Engineer: This site on the target, putative amoebiasin-1 from Entamoeba invadens, offers an exposed strand edge where acidic and greasy side chains alternate. How does a 78-residue minibinder satisfy backbone, charge and packing together?

Target: MSLTEKNNGQTIQMTFGQKQKITLNGNPTTGYSWMVIESTGVTADIDYVQDPCEPGMCGVPGTYTITLTATQRGEGQIVLAYKRAWETKAPASKFSLKLSIL

Starting binder: SVAVRLRQTKDGLELVYVDYKGRTPREVYAEVRRQVREIAERNRLNYSVALVGDIIQIQLGDRFYRLDLKKGTLTRLN

Structure prediction before any mutation:
């Protein structure tokens, strides 16, 4: 089962070693991407693939897949930011979850 | 015949080579992702890897890189 933007800010339960999929929209051709800014009790694997496209057909929004792996029992957190890597200003969007890892 | 070779140095990530001709961007991406994950896990860093056309975007901890497959170059973004 995949979480989406609708689950932003929620508390979810995981068991140690569990993987949890999150699906978020984005358009990296604008220079923005989802990236991990904080993680506690989990690791995150962020994956986005857009194969080469024909001229004029690039630039459409796509889907980031983030896979969390629970690595530490207790209370945890993941915070993702949608931002340009080189900018220090506030990100355009954030996605976060609070985690209860058993 | 690995499609790409990345190396961690004290100054960050370096590209040793990339063999893009005769391979798809997805094939190079898969090998980049595997190597970046290995480096990140060894160093207890967060990481992310994305393929956008012929560009692979890499996060290792708080450092971000752009691997341009057509040019065969790795550029640190911050």
């Amino acid at each position: 089962m995949s979480l989406t933007e609708k689950n932003n800010g929620q508390t979810i339960q995981m068991t140690f070693g569990q993987k949890q999929k999150i699906t978020l929209n984005g358009n990296p051709t604008t220079g923005y991407s989802w990236m991990v800014i904080e993680s506690t009790g989990v690791t995150a694997d962020i994956d986005y693939v857009q194969d080469p496209c024909e001229p004029g057909m690039c630039g459409v929004p796509g889907t980031y897949t983030i896979t969390l792996t629970a690595t530490q029992r207790g209370e945890g957190q993941i915070v993702l930011a949608y931002k340009r890597a080189w900018e220090t200003k506030a990100p355009a969007s954030k996605f976060s979850l609070k985690l209860s890892i058993l | 015949s690995v499609a790409v070779r990345l190396r961690q140095t004290k100054d960050g990530l370096e590209l040793v080579y990339v063999d893009y001709k005769g391979r798809t961007p997805r094939e190079v991406y898969a090998e980049v992702r595997r190597q970046v994950r290995e480096i990140a896990e060894r160093n207890r860093l967060n990481y992310s890897v994305a393929l956008v056309g012929d560009i692979i975007q890499i996060q290792l901890g708080d450092r971000f890189y752009r691997l341009d497959l057509k040019k065969g170059t790795l550029t640190r973004l911050n």

Analyst: It lays its third strand along that edge, with its first helix alongside. Every structure and binding outcome here is computed, not measured. Residues are the binder's unless marked as the target's.

Engineer: The first round combines p.Arg26Lys, p.Leu51Phe, p.Phe64Lys and p.Leu77Phe. Arg26 touches target Val49 and Asp51, Leu51 pairs with the target strand, Phe64 meets target Met35 and Ala85, and Leu77 meets target Trp86. Is binding tighter?

Analyst: No, it is predicted to be looser, with no reliable pose. No single swap can be blamed, and the start remains the baseline.

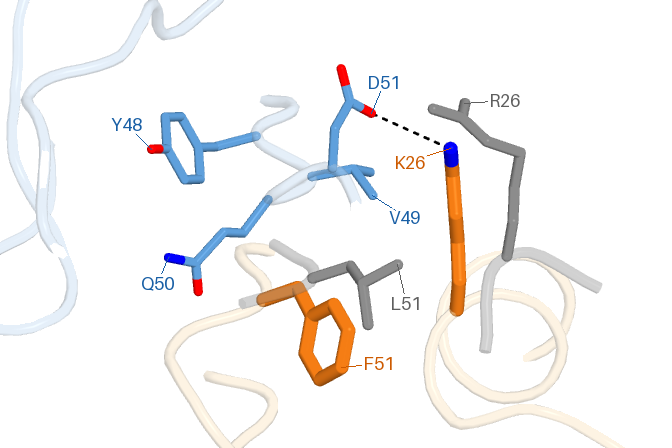
Swaps p.Leu51Phe and p.Arg26Lys near target Tyr48 to Asp51, with old side chains gray, new ones orange and target residues blue. Throughout, dashed lines are the polar contacts of just the one model drawn; only those that persist from model to model count as bonds in the text.

Engineer: Next come p.Asn46Arg, p.Ala50Ser, p.Phe64Ser and p.Leu77Arg. Asn46 touches target Val36 and Ser39, and Ala50 touches target Tyr48. Is the binder less sticky?

Analyst: Yes, less sticky in the prediction, and its placement is uncertain. Making three nonpolar contacts polar may contribute.

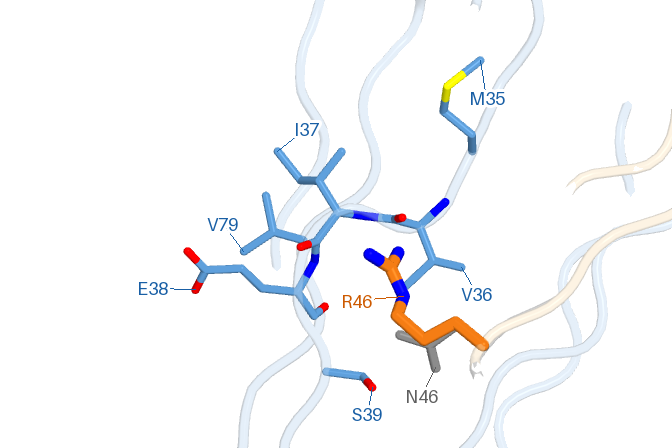
Swap p.Asn46Arg, overlaid on the earlier pose, near target Met35 to Ser39.

Engineer: Take p.Tyr29Phe, p.Arg33Leu, p.Gln59Ile and p.Phe64Tyr. Tyr29 hydrogen-bonds to target Asp47, Arg33 pairs with target Asp45, and Gln59 bonds to target Val36's backbone. Should this bind worse?

Analyst: Yes, worse is expected, without a dependable pose. The groups making those polar contacts all disappear, which could explain it.

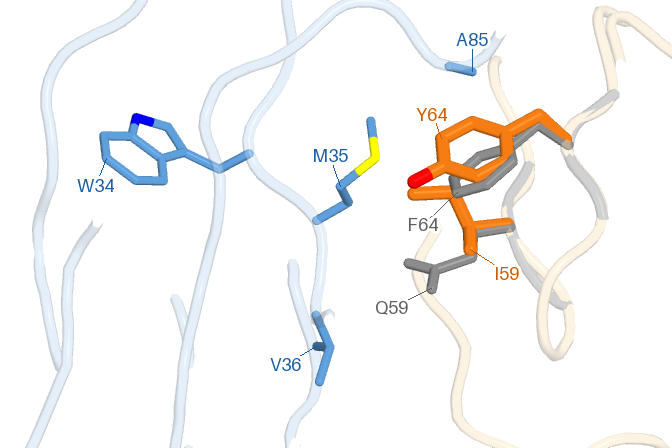
Swaps p.Phe64Tyr and p.Gln59Ile, overlaid on the earlier pose, near target Met35, Val36 and Ala85.

Engineer: Now p.Tyr29Trp and p.Ser48Ala. Tyr29 lies against target Asp47 and Val49, and Ser48 against target Ile46. Does binding go down?

Analyst: No, predicted binding goes up, making this the baseline. Trp29 keeps the packing without the hydrogen bond, Ala48 still meets target Ile46, and Arg33 gains a salt bridge to target Asp47. Better nonpolar fit is plausible, though the swaps share the credit.

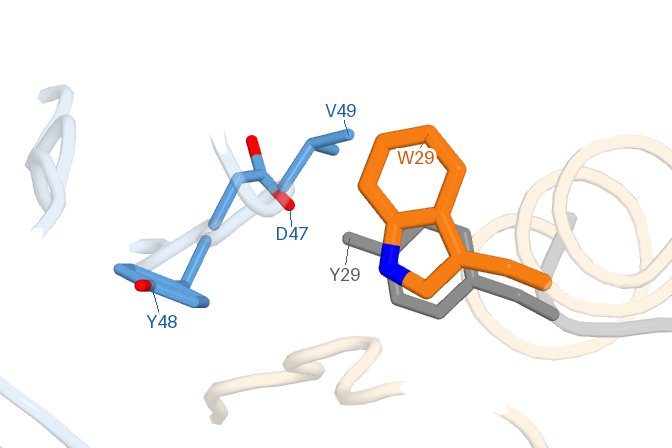
Swap p.Tyr29Trp beside target Asp47, Tyr48 and Val49.

Engineer: Ala48 and Ala50 rest on target Ile46 and Tyr48. Do p.Ala48Tyr and p.Ala50Val leave binding unchanged?

Analyst: No, computed binding falls sharply, and no pose is trustworthy. Added bulk may push the paired strands apart.

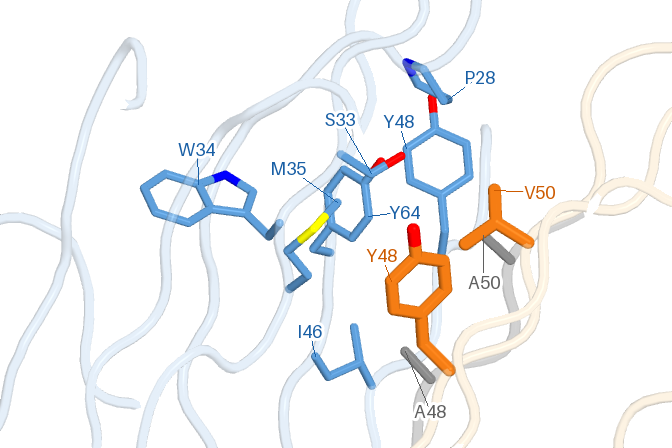
Swaps p.Ala48Tyr and p.Ala50Val near target Trp34, Ile46 and Tyr48.

Engineer: Arg26 leans on target Val49. Does p.Arg26Asp bind more tightly?

Analyst: No, far less tightly in the model, with no settled pose. The carboxylate may be repelled by nearby target Asp51.

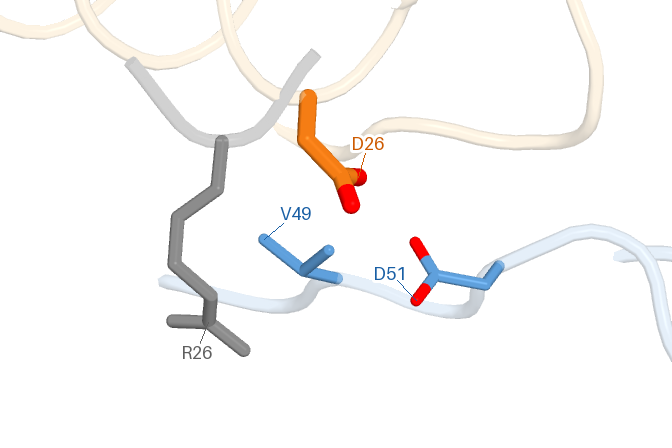
Swap p.Arg26Asp near target Val49 and Asp51.

Engineer: Gln59 touches target Met35 and bonds to target Val36's backbone. Does p.Gln59Lys make the binder less sticky?

Analyst: Yes, much less, the prediction says, and the docking becomes unreliable. A neutral amide probably suits this spot better than a charge.

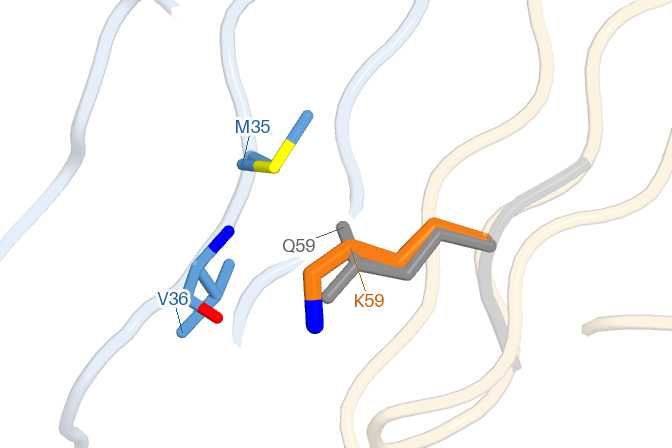
Swap p.Gln59Lys, overlaid on the earlier pose, beside target Met35 and Val36.

Engineer: Tyr47 pairs with the backbone of target Ala44 and Ile46, and both bonds to and covers target Asp45. Should p.Tyr47Ser bind worse?

Analyst: No, it is predicted to bind far better and becomes the baseline. Ser47 keeps the hydrogen bonds, while Arg37 gains a salt bridge to target Asp45 and a bond to target Ile46's backbone. Gln59 leaves target Met35. Removing the ring apparently lets the arginine in.

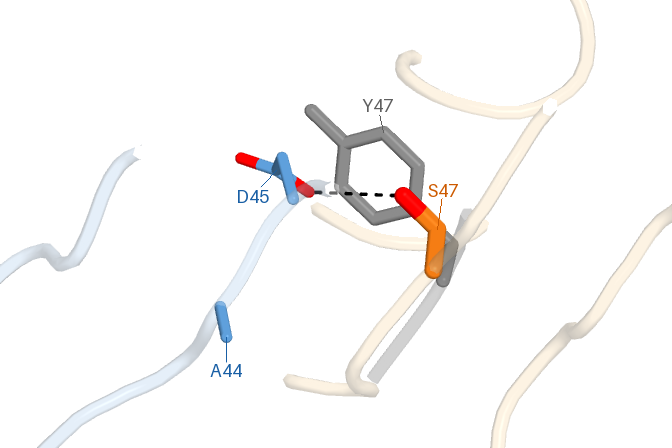
Swap p.Tyr47Ser beside target Ala44 and Asp45.

Engineer: Asn46 touches target Val36 and hydrogen-bonds to target Ser39 and Ala44. Does binding drop with p.Asn46Tyr?

Analyst: Yes, modelled binding drops steeply. Tyr46 lies against target Val36 and Ser39 but makes neither bond, and Arg37 loses its backbone bond. Packing seems a poor substitute for the amide.

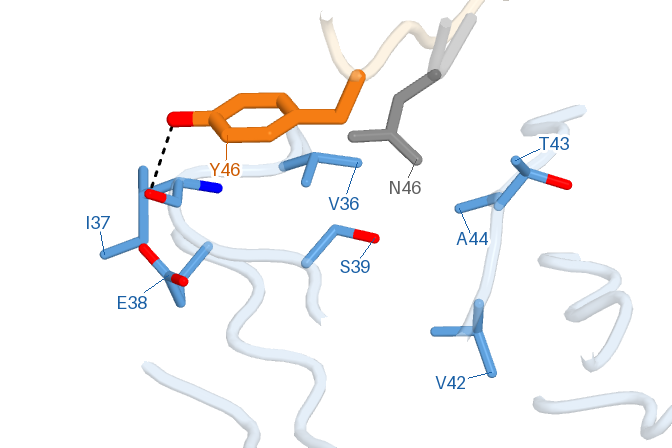
Swap p.Asn46Tyr near target Val36, Ser39 and Ala44.

Engineer: Consider p.Asp11Asn, p.Val49Ile, p.Ala50Val and p.Ile55Thr. Val49 pairs with target Ile46 and Tyr48, Ala50 touches target Tyr48, and the others make no lasting contact. Is binding unchanged?

Analyst: No, predicted binding rises, and all four enter the baseline. Ile49 keeps the pairing, Val50 also reaches target Tyr64, and Gln57 bonds to target Ser33. Fuller packing may help, though no swap is isolated. Valine fitting here points to Tyr48 in the binder as the earlier pair's problem.

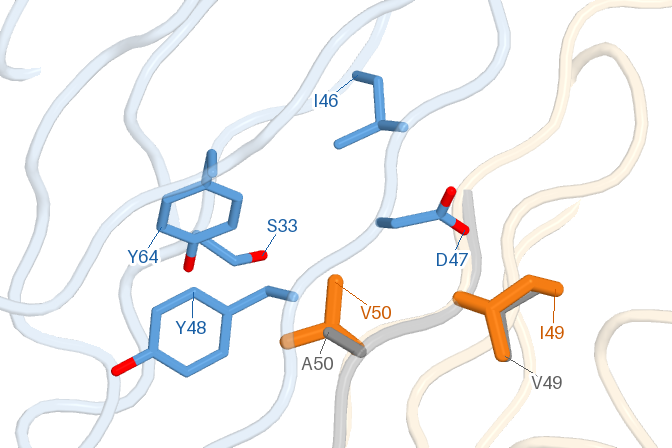
Swaps p.Val49Ile and p.Ala50Val near target Ile46, Tyr48 and Tyr64.

Engineer: Then p.Ser47Pro, p.Ile49Ser, p.Gly53Ala and p.Phe64Ile. The first three positions make backbone bonds along target Ala44 to Gln50, and Phe64 covers target Met35 and Ala85. Is binding tighter?

Analyst: No, it is computed to be far looser. Ile64 keeps its packing, but the others only graze the target, and Arg37 loses its backbone bond. Proline lacks a backbone NH, so it may help unzip the strands.

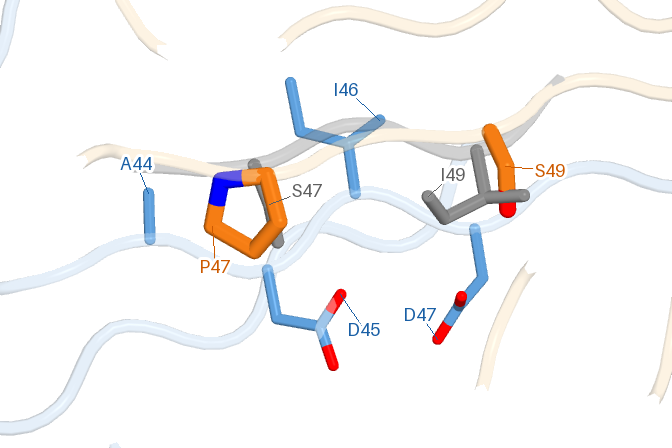
Swaps p.Ser47Pro and p.Ile49Ser along target Ala44 to Asp47.

Engineer: Arg33 pairs with target Asp47, and Val52 touches target Pro28. Is the binder less sticky with p.Arg33Met and p.Val52Leu?

Analyst: Yes, it is predicted to be less sticky. Leu52 adds target Tyr48 and nearby contacts rearrange, but Met33 hardly reaches target Asp47 and Arg37's backbone bond goes. The lost salt bridge may outweigh the added packing.

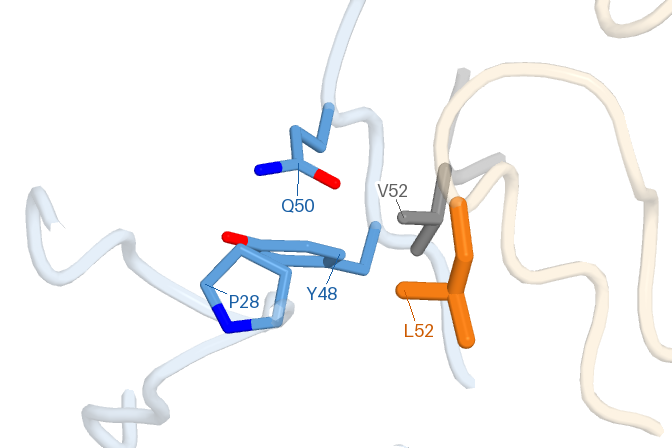
Swap p.Val52Leu near target Pro28, Tyr48 and Gln50.

Engineer: What about p.Trp29Gly, p.Arg37Ser, p.Ala48Tyr and p.Arg66Val? Trp29 covers target Asp47 and Val49, Arg37 bridges target Asp45 and Asp47, Ala48 meets target Ile46, and Arg66 brushes target Trp86. Should binding be worse?

Analyst: Yes, far worse is expected, with no credible pose. Lost helix contacts and crowding at position 48 could both contribute.

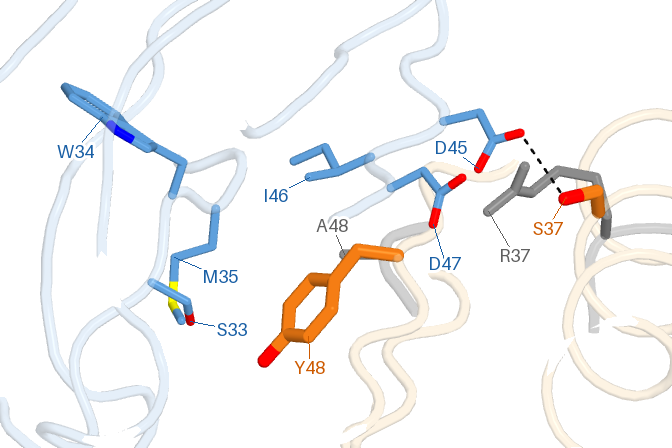
Swaps p.Ala48Tyr and p.Arg37Ser near target Trp34 and Asp45 to Asp47.

Engineer: Gln59 now both touches and bonds to target Val36. Does p.Gln59Glu lower binding?

Analyst: Yes, predicted binding goes down. Glu59 only skims target Met35 and Val36. It has glutamine's shape but cannot donate a hydrogen bond, the likely cause.

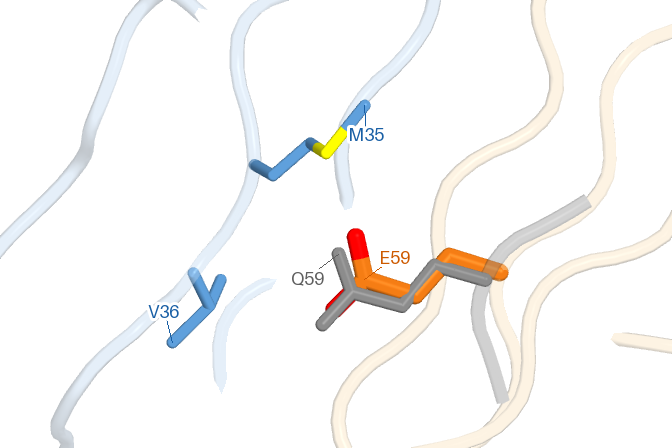
Swap p.Gln59Glu beside target Met35 and Val36.

Engineer: Do p.Arg26Ile and p.Gln59Asp, at the contacts with target Val49 and Val36 respectively, leave binding unchanged?

Analyst: No, modelled binding declines. Ile26 keeps its packing, Asp59 loses the hydrogen bond, and Val50 shifts from target Tyr64 to target Pro28. The missing donor is again a suspect.

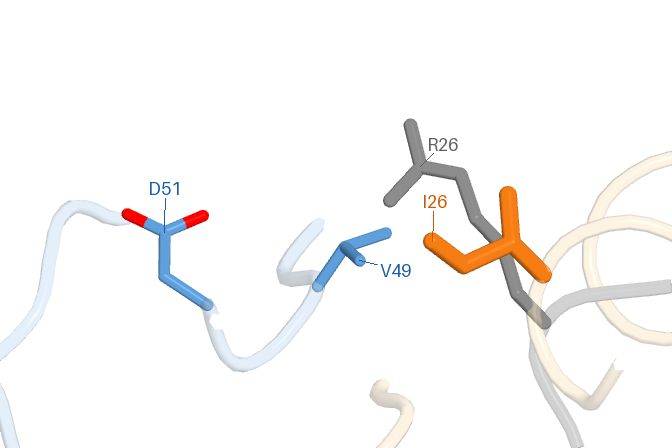
Swap p.Arg26Ile near target Val49 and Asp51.

Engineer: Ile49 pairs with the target strand, and Arg66 scarcely reaches target Trp86. Do p.Ile49Arg and p.Arg66Tyr tighten binding?

Analyst: No, the prediction is much looser, with no convincing pose. Losing a branched, strand-favoring residue may unsettle the pairing.

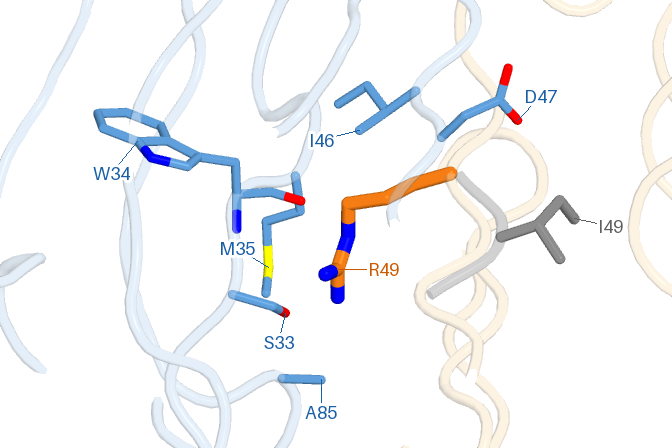
Swap p.Ile49Arg, overlaid on the earlier pose, near target Met35, Ile46 and Asp47.

Engineer: Arg44 grazes target Thr43 and Thr71, and Val52 sits on target Pro28. Do p.Arg44Thr and p.Val52Ile reduce stickiness?

Analyst: No, it is about equally sticky in the model, so the baseline stays. Thr44 meets target Thr71, Ile52 adds target Tyr48, and Trp29 bonds to that residue's backbone. These gains don't explain the level result.

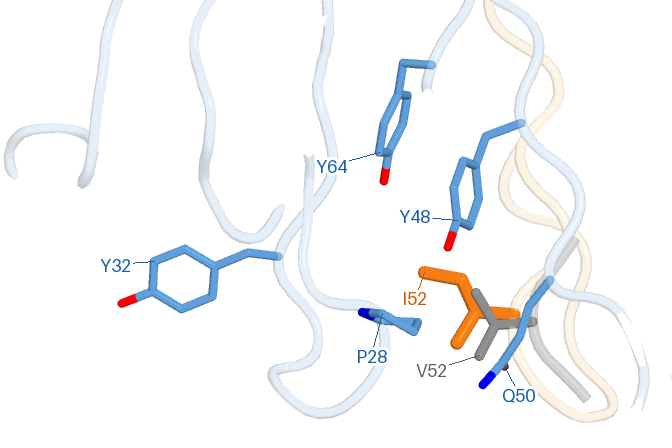
Swap p.Val52Ile near target Pro28, Tyr48 and Tyr64.

Engineer: Leu45 brushes target Thr43, and Phe64 covers target Met35 and Ala85. Should p.Leu45Phe with p.Phe64Ile bind worse?

Analyst: No, about the same is predicted, and neither is kept. Phe45 stays marginal, Ile64 holds both contacts, and Leu77 meets target Ala85. That patch seems not to need an aromatic ring.

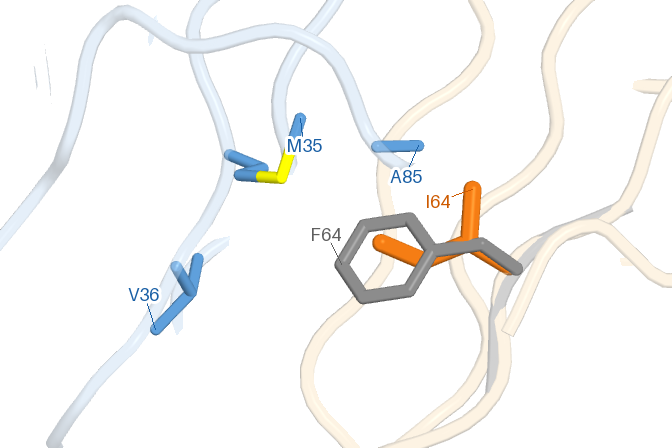
Swap p.Phe64Ile near target Met35, Val36 and Ala85.

Engineer: Which design is best overall?

Analyst: The one carrying p.Asp11Asn, p.Tyr29Trp, p.Tyr47Ser, p.Ser48Ala, p.Val49Ile, p.Ala50Val and p.Ile55Thr. It is predicted to bind far better than the start, with a confidently modelled interface.

Final binder: SVAVRLRQTKNGLELVYVDYKGRTPREVWAEVRRQVREIAERNRLNSAIVLVGDTIQIQLGDRFYRLDLKKGTLTRLN

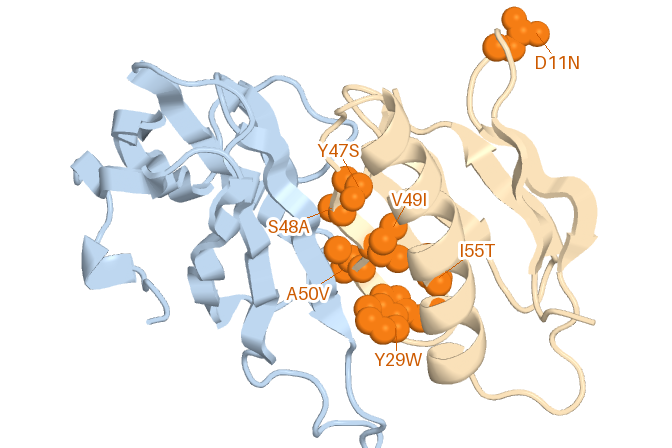
The final complex, with target pale blue, binder pale orange and changed side chains as orange spheres.

Engineer: What does this target want from a binder?

Analyst: The predictions favor unbroken backbone pairing from binder positions 47 to 53. Along it they favor serine at 47, alanine at 48, and branched nonpolar residues at 49, 50 and 52. Arg33 and Arg37 answer target Asp45 and Asp47, while Trp29 and Arg26 cover target Val49. Asn46 and Gln59 supply neutral amides for hydrogen bonds, and position 64 takes phenylalanine or isoleucine against target Met35 and Ala85.

They disfavor tyrosine at 46 or 47, aspartate at 26, and either charge at 59. On the weaker evidence of combined swaps, they also argue against bulk at 48, proline at 47, polar residues at 49 and removing the arginines that meet the target's aspartates.